Antibody recognition of a DNA ligase BRCT domain

The target is the BRCT domain of DNA ligase from Helicobacter pylori.

Target sequence: KSSSVFNNKTIVLTGTLSKPRQEYAQMLENLGAKISSSVSAKTDFLIAGENPGSKLALAQKHGVSVLNEEELLKRLKELD

Starting antibody Fv, numbered sequentially along each chain: VH: EVTLKESGPALVKPTQTLTLTCTFSGFSLSTPGMEVGWIRQPPGKALEWLANILWDDRKYYNPSLKNRLTISKDTSKNQVVLTMTNMDPVDTATYYCARIRGEGFDVWGQGTMVTVSS VL: DIQMTQSPSSLSASVGDRVTITCLASEDIYGFLAWYQQKPGKAPKLLIYAADDLESGVPSRFSGSGSGTDYTLTISSLQPEDFATYYCQQWSSSSITFGGGTKVEIK

Backbone model:
């Protein structure tokens, strides 16, 4: 059905990334993800760059899976 | 305590190049995720972003001021330098440097007023 | 370039009023939006980052919300020290754009 681990997933981006946040957001949307500005119990992934704010603590509180930029890039390359 | 302070000339003649130095303390621009940027504000007008420099030496510039701006850093001196060429009276503004930590300009310098006049 | 349209450009309010200020982005900014307060003669002060995260030391009467292109700063009960100009700012793309500002004045 889905060729992507991100399809139908709710994802939040936070912190400083190596590419503009819009670029990552568009890539994930093209894979079927929904990009949200707020972390909740319904969030599937938090993508945390350098110096993430309070969203990291909130993700940990809700048990949200956290990926750093390296982990995100590995998964994106596997989908090529 | 994190502080930033802008220094440079208060008066510049049209066509000259403006050089501003941001000297900061309380953090290192070699720390991953740290950035320093420059923002200006003409008297009575809105804030306008100029440029950022990141810990890994990536640089971003306001596209409307393309080819007039150069940003650089000296991490051993805790300094960031902005140059802006071909100054014009419309560039009269207060110039701020500010730290970016993650997703916002969380600490600002007091600003330095630069007047461009013949 | 992502344009930020901030409204209103000014408003008058009384101490205790609930105040809302909006920013509309010309395209999706994915929650990468900050709010600043600036008093005359002073540098701006960060209030909210990442659309809804309150900066340390900022009173809880300030809150941010929104997603996509539509974002709001709310002051739940205006205090005398809140009379200032407020700016939104996005950094979703490789460039940073500020809104035009909202001046909040005492009635």
């Amino acid at each position: 059905k889905s060729s992507s681990v991100f399809n139908n997933k709710t994802i939040v981006l936070t912190g400083t990334l190596s590419k503009p946040r819009q670029e990552y957001a568009q890539m994930l949307e093209n894979l079927g993800a929904k990009i949200s500005s707020s972390v909740s119990a319904k969030t599937d992934f938090l993508i945390a760059g350098e110096n993430p704010g309070s969203k990291l603590a909130l993700a940990q509180k809700h048990g949200v899976s956290v990926l750093n930029e390296e982990e995100l890039l590995k998964r994106l390359k596997e989908l090529d | 305590e994190v502080t930033l302070k802008e220094s440079g000339p208060a008066l510049v003649k049209p066509t000259q190049t403006l050089t501003l130095t941001c000297t900061f303390s309380g953090f290192s621009l070699s720390t991953p995720g740290m950035e320093v940027g420059w923002i200006r504000q003409p008297p009575g007008k809105a804030l306008e972003w100029l440029a950022n420099i990141l810990w890994d030496d990536r640089k971003y510039y306001n596209p409307s001021l393309k080819n007039r701006l150069t940003i650089s850093k000296d991490t051993s001196k805790n300094q960031v330098v902005l140059t802006m060429t071909n100054m014009d009276p419309v560039d009269t503004a207060t110039y701020y440097c500010a730290r970016i930590r993650g997703e916002g300009f969380d600490v600002w310098g007091q600003g330095t007023m630069v007047t461009v006049s013949s | 370039d992502i344009q930020m349209t901030q409204s209103p450009s000014s408003l008058s309010a009384s101490v205790g009023d609930r105040v809302t200020i909006t920013c509309l982005a010309s395209e999706d900014i994915y929650g990468f939006l900050a709010w600043y307060q600036q008093k005359p003669g002073k540098a701006p002060k960060l209030l909210i980052y990442a659309a809804d995260d309150l900066e340390s030391g900022v009173p809880s009467r300030f809150s941010g919300s929104g997603s996509g292109t539509d974002y709001t700063l709310t002051i739940s009960s205006l205090q005398p020290e809140d009379f200032a100009t407020y700016y939104c700012q996005q950094w979703s793309s490789s460039s940073i754009t500020f809104g035009g500002g909202t001046k909040v004045e005492i009635k």

All structures and binding outcomes described here are computed predictions, and none has been checked by experiment.

1. VL S92G, in CDR-L3, is predicted to diminish binding sharply. In the starting design, VL Ser92 forms backbone-to-backbone hydrogen bonds with target Arg21 and Gln22, whereas the candidate cannot be placed reliably on the target. Glycine has the same backbone groups, so the likely cost is extra flexibility where the loop must hold its shape. The starting design remains the parent sequence.

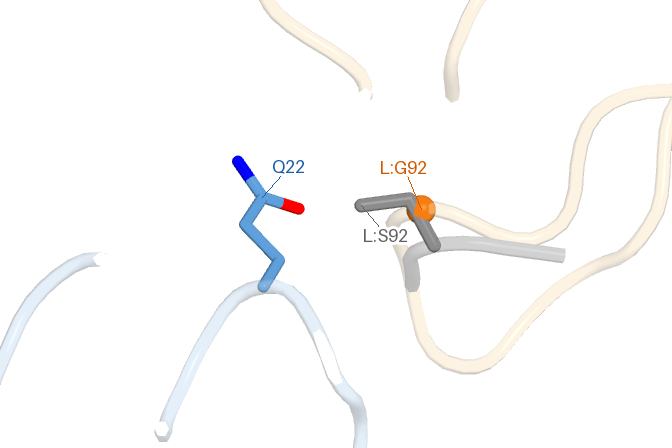
VL S92G beside target Gln22, with the old side chain in gray, the new one in orange and the target in blue. The close-ups each come from a single predicted structure, whose polar contacts are dashed; the text counts only contacts that most of the models share.

2. For VH G104S, in CDR-H3, the predicted effect is negative. VH Gly104 has no lasting contact with the target, and the serine candidate yields no dependable model of the complex. The contacts do not explain the loss, and the change is dropped.

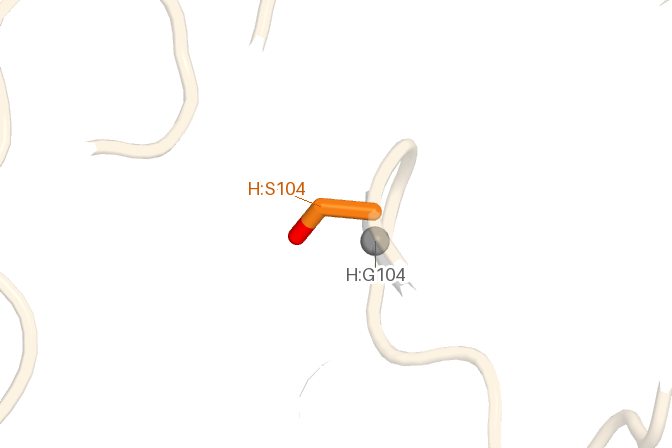
VH G104S, with no target residue near enough to be drawn.

3. VH Y60N, in CDR-H2, is expected to reduce affinity. The tyrosine only grazes target Ser18, yet with asparagine the binding orientation becomes uncertain. The ring may help support its own loop in this arrangement, and it stays in the parent sequence.

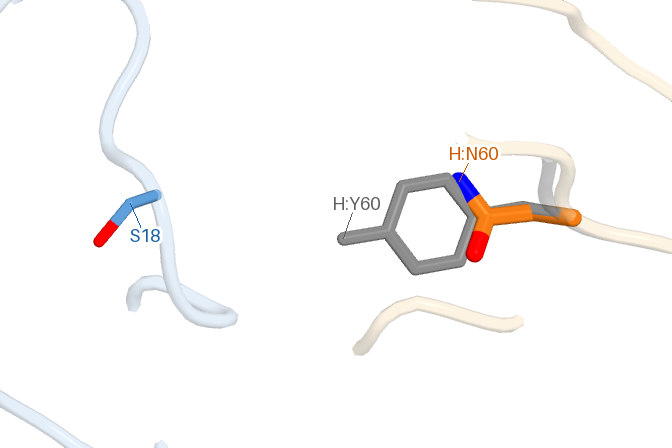
VH Y60N near target Ser18.

4. VL G31R, in CDR-L1, has a strongly negative predicted effect. VL Gly31 lies just within reach of Ser37 in a target loop, and no well-defined complex emerges with arginine. A long, charged side chain may be hard to accommodate so close to that loop. Glycine is retained.

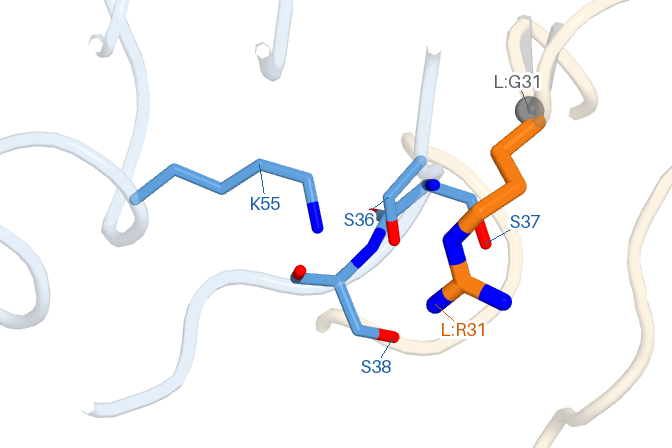
VL G31R laid onto the pose of the parent sequence, with target Ser36, Ser37, Ser38 and Lys55.

5. Together, VH E103D, VL Y30K, VL Y49N and VL W91R are predicted to boost binding. The antibody shifts on the target. In CDR-H3, VH Glu103 hydrogen-bonds to target Thr14 and the Gly15 backbone, while the shorter aspartate rests against target Arg21 and forms a salt bridge with it. In CDR-L1, VL Tyr30 covers target Gln22, Ala25, Glu29 and Ile35 and hydrogen-bonds to the glutamate. Lysine still lies against target Glu29 and Ile35, but replaces that hydrogen bond with a salt bridge. Framework residue VL Tyr49 contacts target Gly53 and bonds to the Ser54 backbone, whereas asparagine merely brushes target Arg21. In CDR-L3, the faint contact of VL Trp91 with target Arg21 gives way to arginine packing against target Pro20.

Elsewhere, VH Leu54 meets target Pro20, VH Trp55 leaves target Thr16 to bond with the Ser18 backbone, and VH Arg58 pairs with target Glu23. Hydrogen bonds from VH Pro32 to target Asn51 and from VH Glu35 to target Thr16 are lost. Better charge matching along the target helix plausibly contributes, but no single change can take the credit. This candidate becomes the parent sequence.

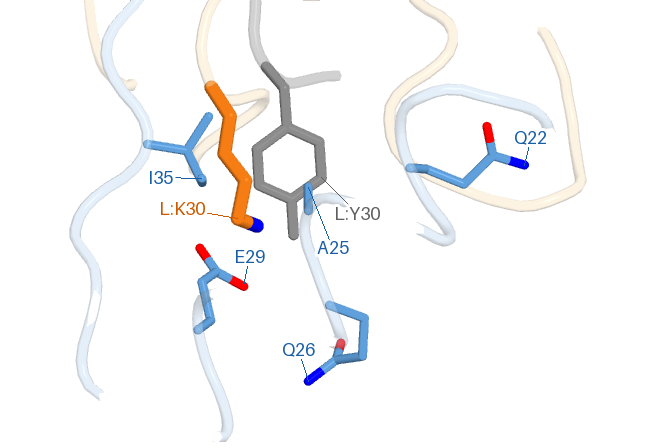
VL Y30K with target Gln22, Ala25, Gln26, Glu29 and Ile35.

6. VH Y60N, made on the new parent sequence, is expected to enhance affinity. The tyrosine now skims target Pro20, and asparagine makes no persistent contact, so no new interaction accounts for the gain. The contrast with candidate 3 suggests that the value of this ring depends on how the antibody sits. The change is carried forward.

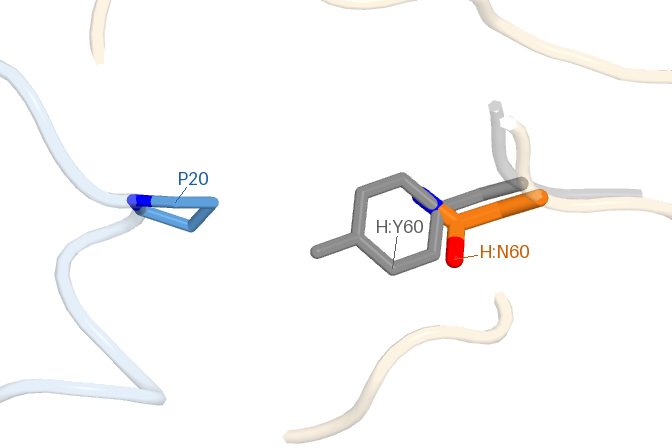
VH Y60N near target Pro20.

7. The predicted effect of VH G33A, in CDR-H1, is negative. Glycine and alanine both make only glancing contact with target Thr16, Leu17 and Ser18. Farther away, VL Phe32 gains contact with target Leu13, but VL Asp53 no longer lies against target Lys55 or bonds to its backbone. The added methyl group may nudge the whole Fv, and it is not kept.

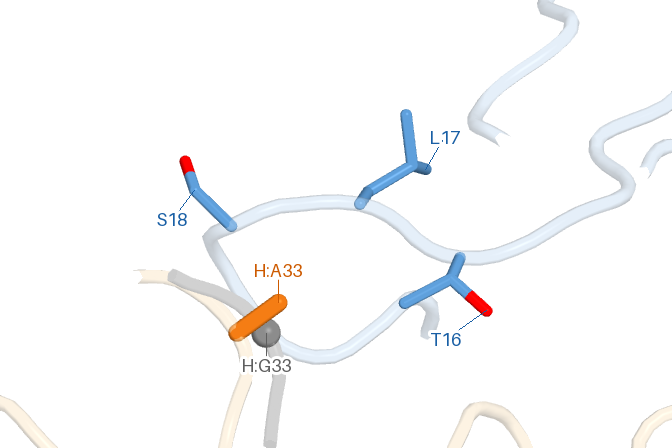
VH G33A alongside target Thr16, Leu17 and Ser18.

8. VL D53N, in CDR-L2, is predicted to diminish binding. Like aspartate, asparagine hydrogen-bonds to target Thr14 and Ser54 and rests against Lys55. However, it loses contact with target Gly53 and trades bonds to the Ser54 and Lys55 backbone for one to the Pro52 backbone. VL Phe32 again gains target Leu13. A carboxylate, which accepts hydrogen bonds at both oxygens, probably suits the backbone NH groups of this target loop better than an amide does. Aspartate stays.

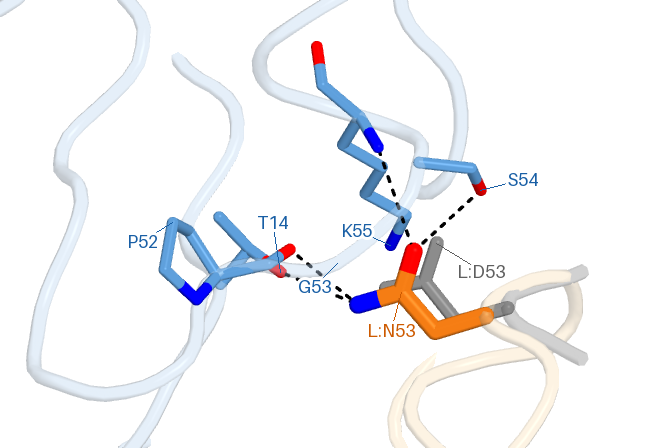
VL D53N with target Thr14, Pro52, Gly53, Ser54 and Lys55.

9. VL K30Q is expected to reduce affinity. Glutamine preserves the contact with target Ile35, but offers target Glu29 a neutral hydrogen bond in place of lysine's packing and salt bridge. This points to a contribution from the positive charge, and the parent sequence keeps its lysine.

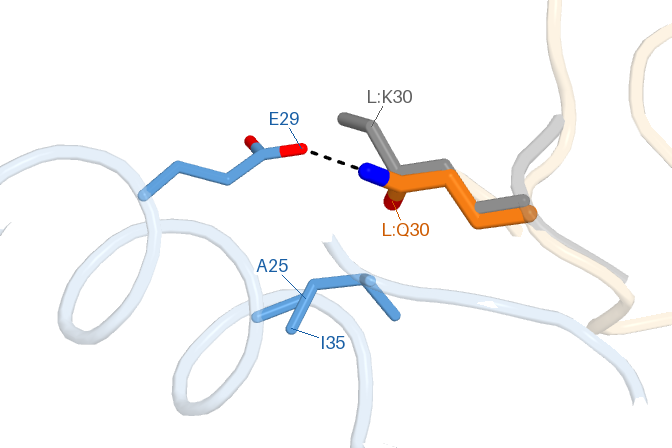
VL K30Q facing target Ala25, Glu29 and Ile35.

10. On the current parent sequence, VL S92G has a positive predicted effect. Serine and glycine each touch target Gln22 only lightly, so the contacts leave the gain unexplained. The backbone bonds at stake in candidate 1 are already absent, which may be why glycine is now tolerated. The change is adopted.

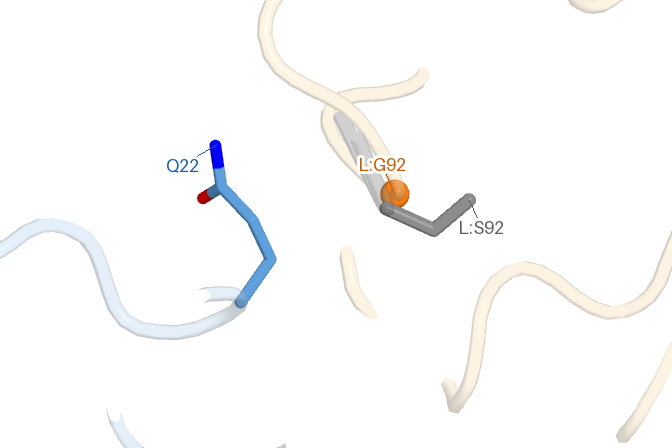
VL S92G next to target Gln22.

11. VH G104S is predicted to boost binding in this setting. Neither glycine nor serine engages the target steadily, but the neighbouring residues do more. The VH Gly102 backbone gains a hydrogen bond to target Arg21, while VH Asp103 adds packing against target Pro20 and a bond to the Arg21 backbone. A backbone bond from VL Ser93 to target Gln22 is lost. Serine may favor a CDR-H3 shape that is useful in the shifted complex but not in the setting of candidate 2. It joins the parent sequence.

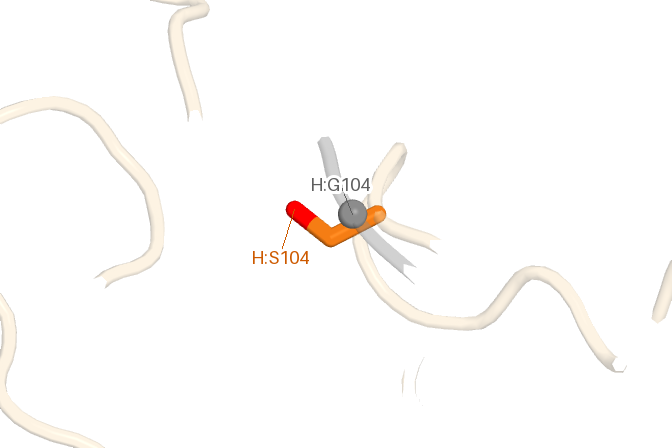
VH G104S, with no target residue close enough to appear.

12. VH D103W is expected to reduce affinity greatly. Aspartate fits against target Pro20 and Arg21, holding the arginine by both a salt bridge and a bond to its backbone. With tryptophan, no reliable binding mode is found. Lost charge and added bulk could both be responsible, and the candidate is set aside.

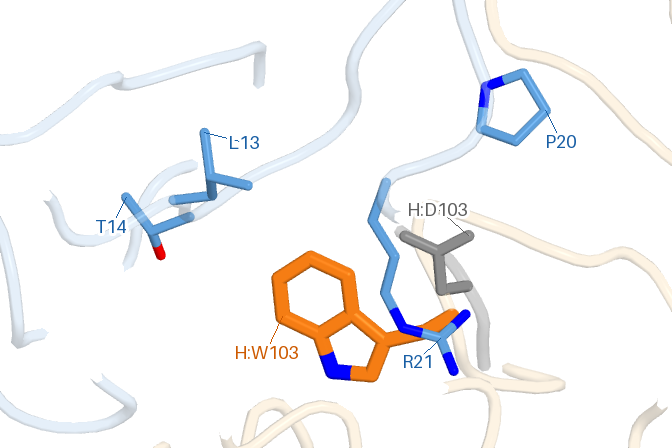
VH D103W with target Leu13, Thr14, Pro20 and Arg21.

13. For VL D53S, the predicted effect is strongly negative. Aspartate's hydrogen bonds to target Thr14, Ser54 and the backbone of Ser54 and Lys55 give way to marginal contacts. Serine is uncharged and probably too short to span these groups, whereas the longer asparagine of candidate 8 keeps part of the network. The parent sequence is unchanged.

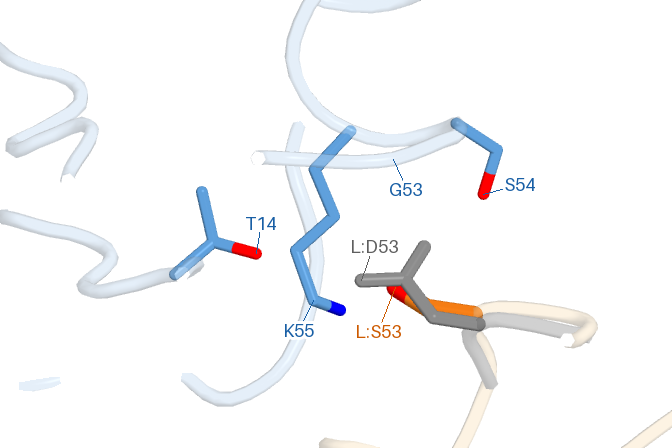
VL D53S with target Thr14, Gly53, Ser54 and Lys55.

14. VL G31R, on the present parent sequence, is predicted to diminish binding severely. Where glycine scarcely reaches target Ser37, arginine lies against it and forms a hydrogen bond. Yet VH Gly102 and VL Asn49 lose their hydrogen bonds to target Arg21, and VL Lys30 parts from target Ile35. Making room for arginine appears to displace more valuable contacts, consistent with candidate 4. Glycine is again retained.

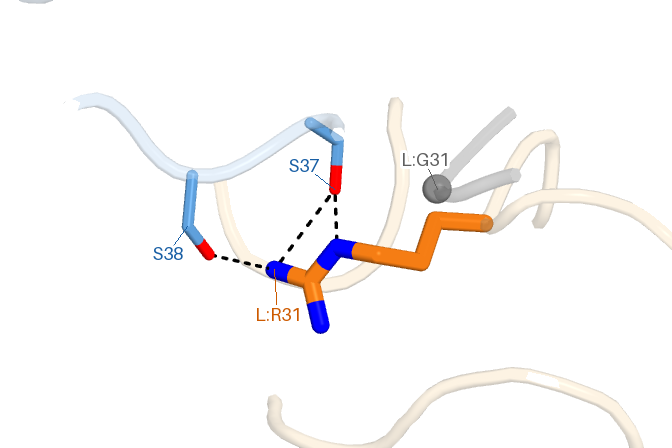
VL G31R beside target Ser37 and Ser38.

15. VH G102Q, in CDR-H3, has a negative predicted effect. Glutamine keeps the backbone bond to target Arg21 and adds packing against Gly15, Thr16 and Arg21, while VH Arg101 gains a bond to target Thr16. In exchange, VL Asn49 loses its bond to target Arg21, and VL Asp53 loses those to target Thr14 and the Lys55 backbone. The VL losses seem to outweigh the VH gains, and the change is dropped.

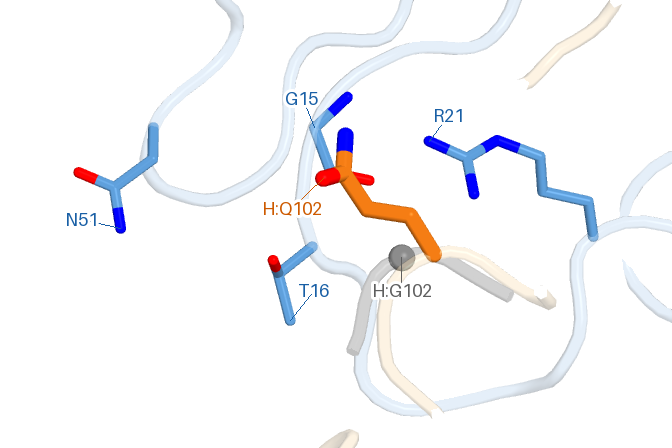
VH G102Q with target Gly15, Thr16, Arg21 and Asn51.

16. VH D103V is expected to reduce affinity substantially. Valine still contacts target Arg21 but cannot supply aspartate's salt bridge or side-chain hydrogen bond. Bonds from VH Gly102 and VL Asn49 to target Arg21, and from VL Asp53 to target Thr14, also disappear, although VL Ser93 regains its bond to target Gln22. Since small and large hydrophobic residues both fare poorly here, the missing carboxylate is the likely common cause. Aspartate is kept.

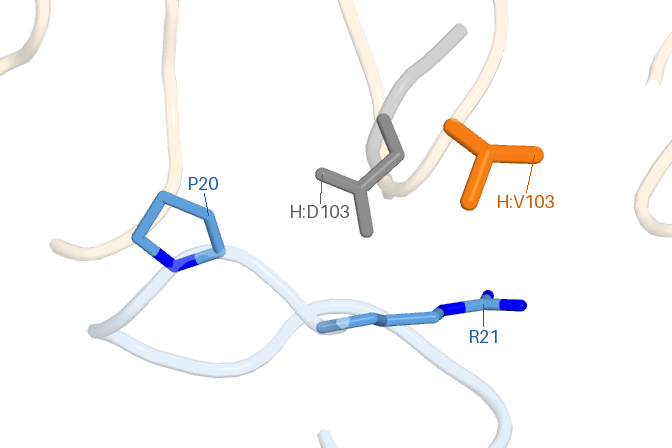
VH D103V against target Pro20 and Arg21.

The best design overall is candidate 11, which has a confidently modelled interface and is predicted to bind far better than the starting antibody. It carries VH Y60N, E103D and G104S together with VL Y30K, Y49N, W91R and S92G.

Final sequence: VH: EVTLKESGPALVKPTQTLTLTCTFSGFSLSTPGMEVGWIRQPPGKALEWLANILWDDRKNYNPSLKNRLTISKDTSKNQVVLTMTNMDPVDTATYYCARIRGDSFDVWGQGTMVTVSS VL: DIQMTQSPSSLSASVGDRVTITCLASEDIKGFLAWYQQKPGKAPKLLINAADDLESGVPSRFSGSGSGTDYTLTISSLQPEDFATYYCQQRGSSSITFGGGTKVEIK

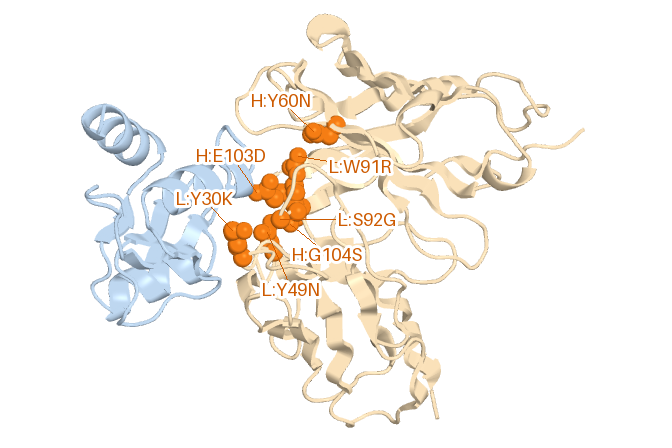
The whole final complex, with the target in pale blue, the antibody in pale orange and the side chains that differ from the start as orange spheres.

The predictions favor a binder that matches the charges on the target helix: aspartate at VH 103 for target Arg21, lysine at VL 30 for target Glu29, and arginine at VH 58 for target Glu23. VL Asn49 and the VH Gly102 backbone add hydrogen bonds to target Arg21. Packing surrounds these polar contacts, with the ring of VL Phe32 against target Leu13 and the helix, and VH Leu54 and VL Arg91 against target Pro20. A second patch, around target Thr14, Ser54 and Lys55, favors carboxylates, with VL Asp53 accepting hydrogen bonds and VL Asp52 pairing with the lysine.

The predictions disfavor neutral replacements at VH 103, VL 53 and VL 30. They also favor glycine over the larger residues tried at VL 31, VH 33 and VH 102, where added bulk costs contacts elsewhere even when it makes new ones locally. VH Asn60, VH Ser104 and VL Gly92 make little or no contact and are favored only after the interface has shifted, so such supporting positions are best judged afresh whenever the modelled binding mode changes.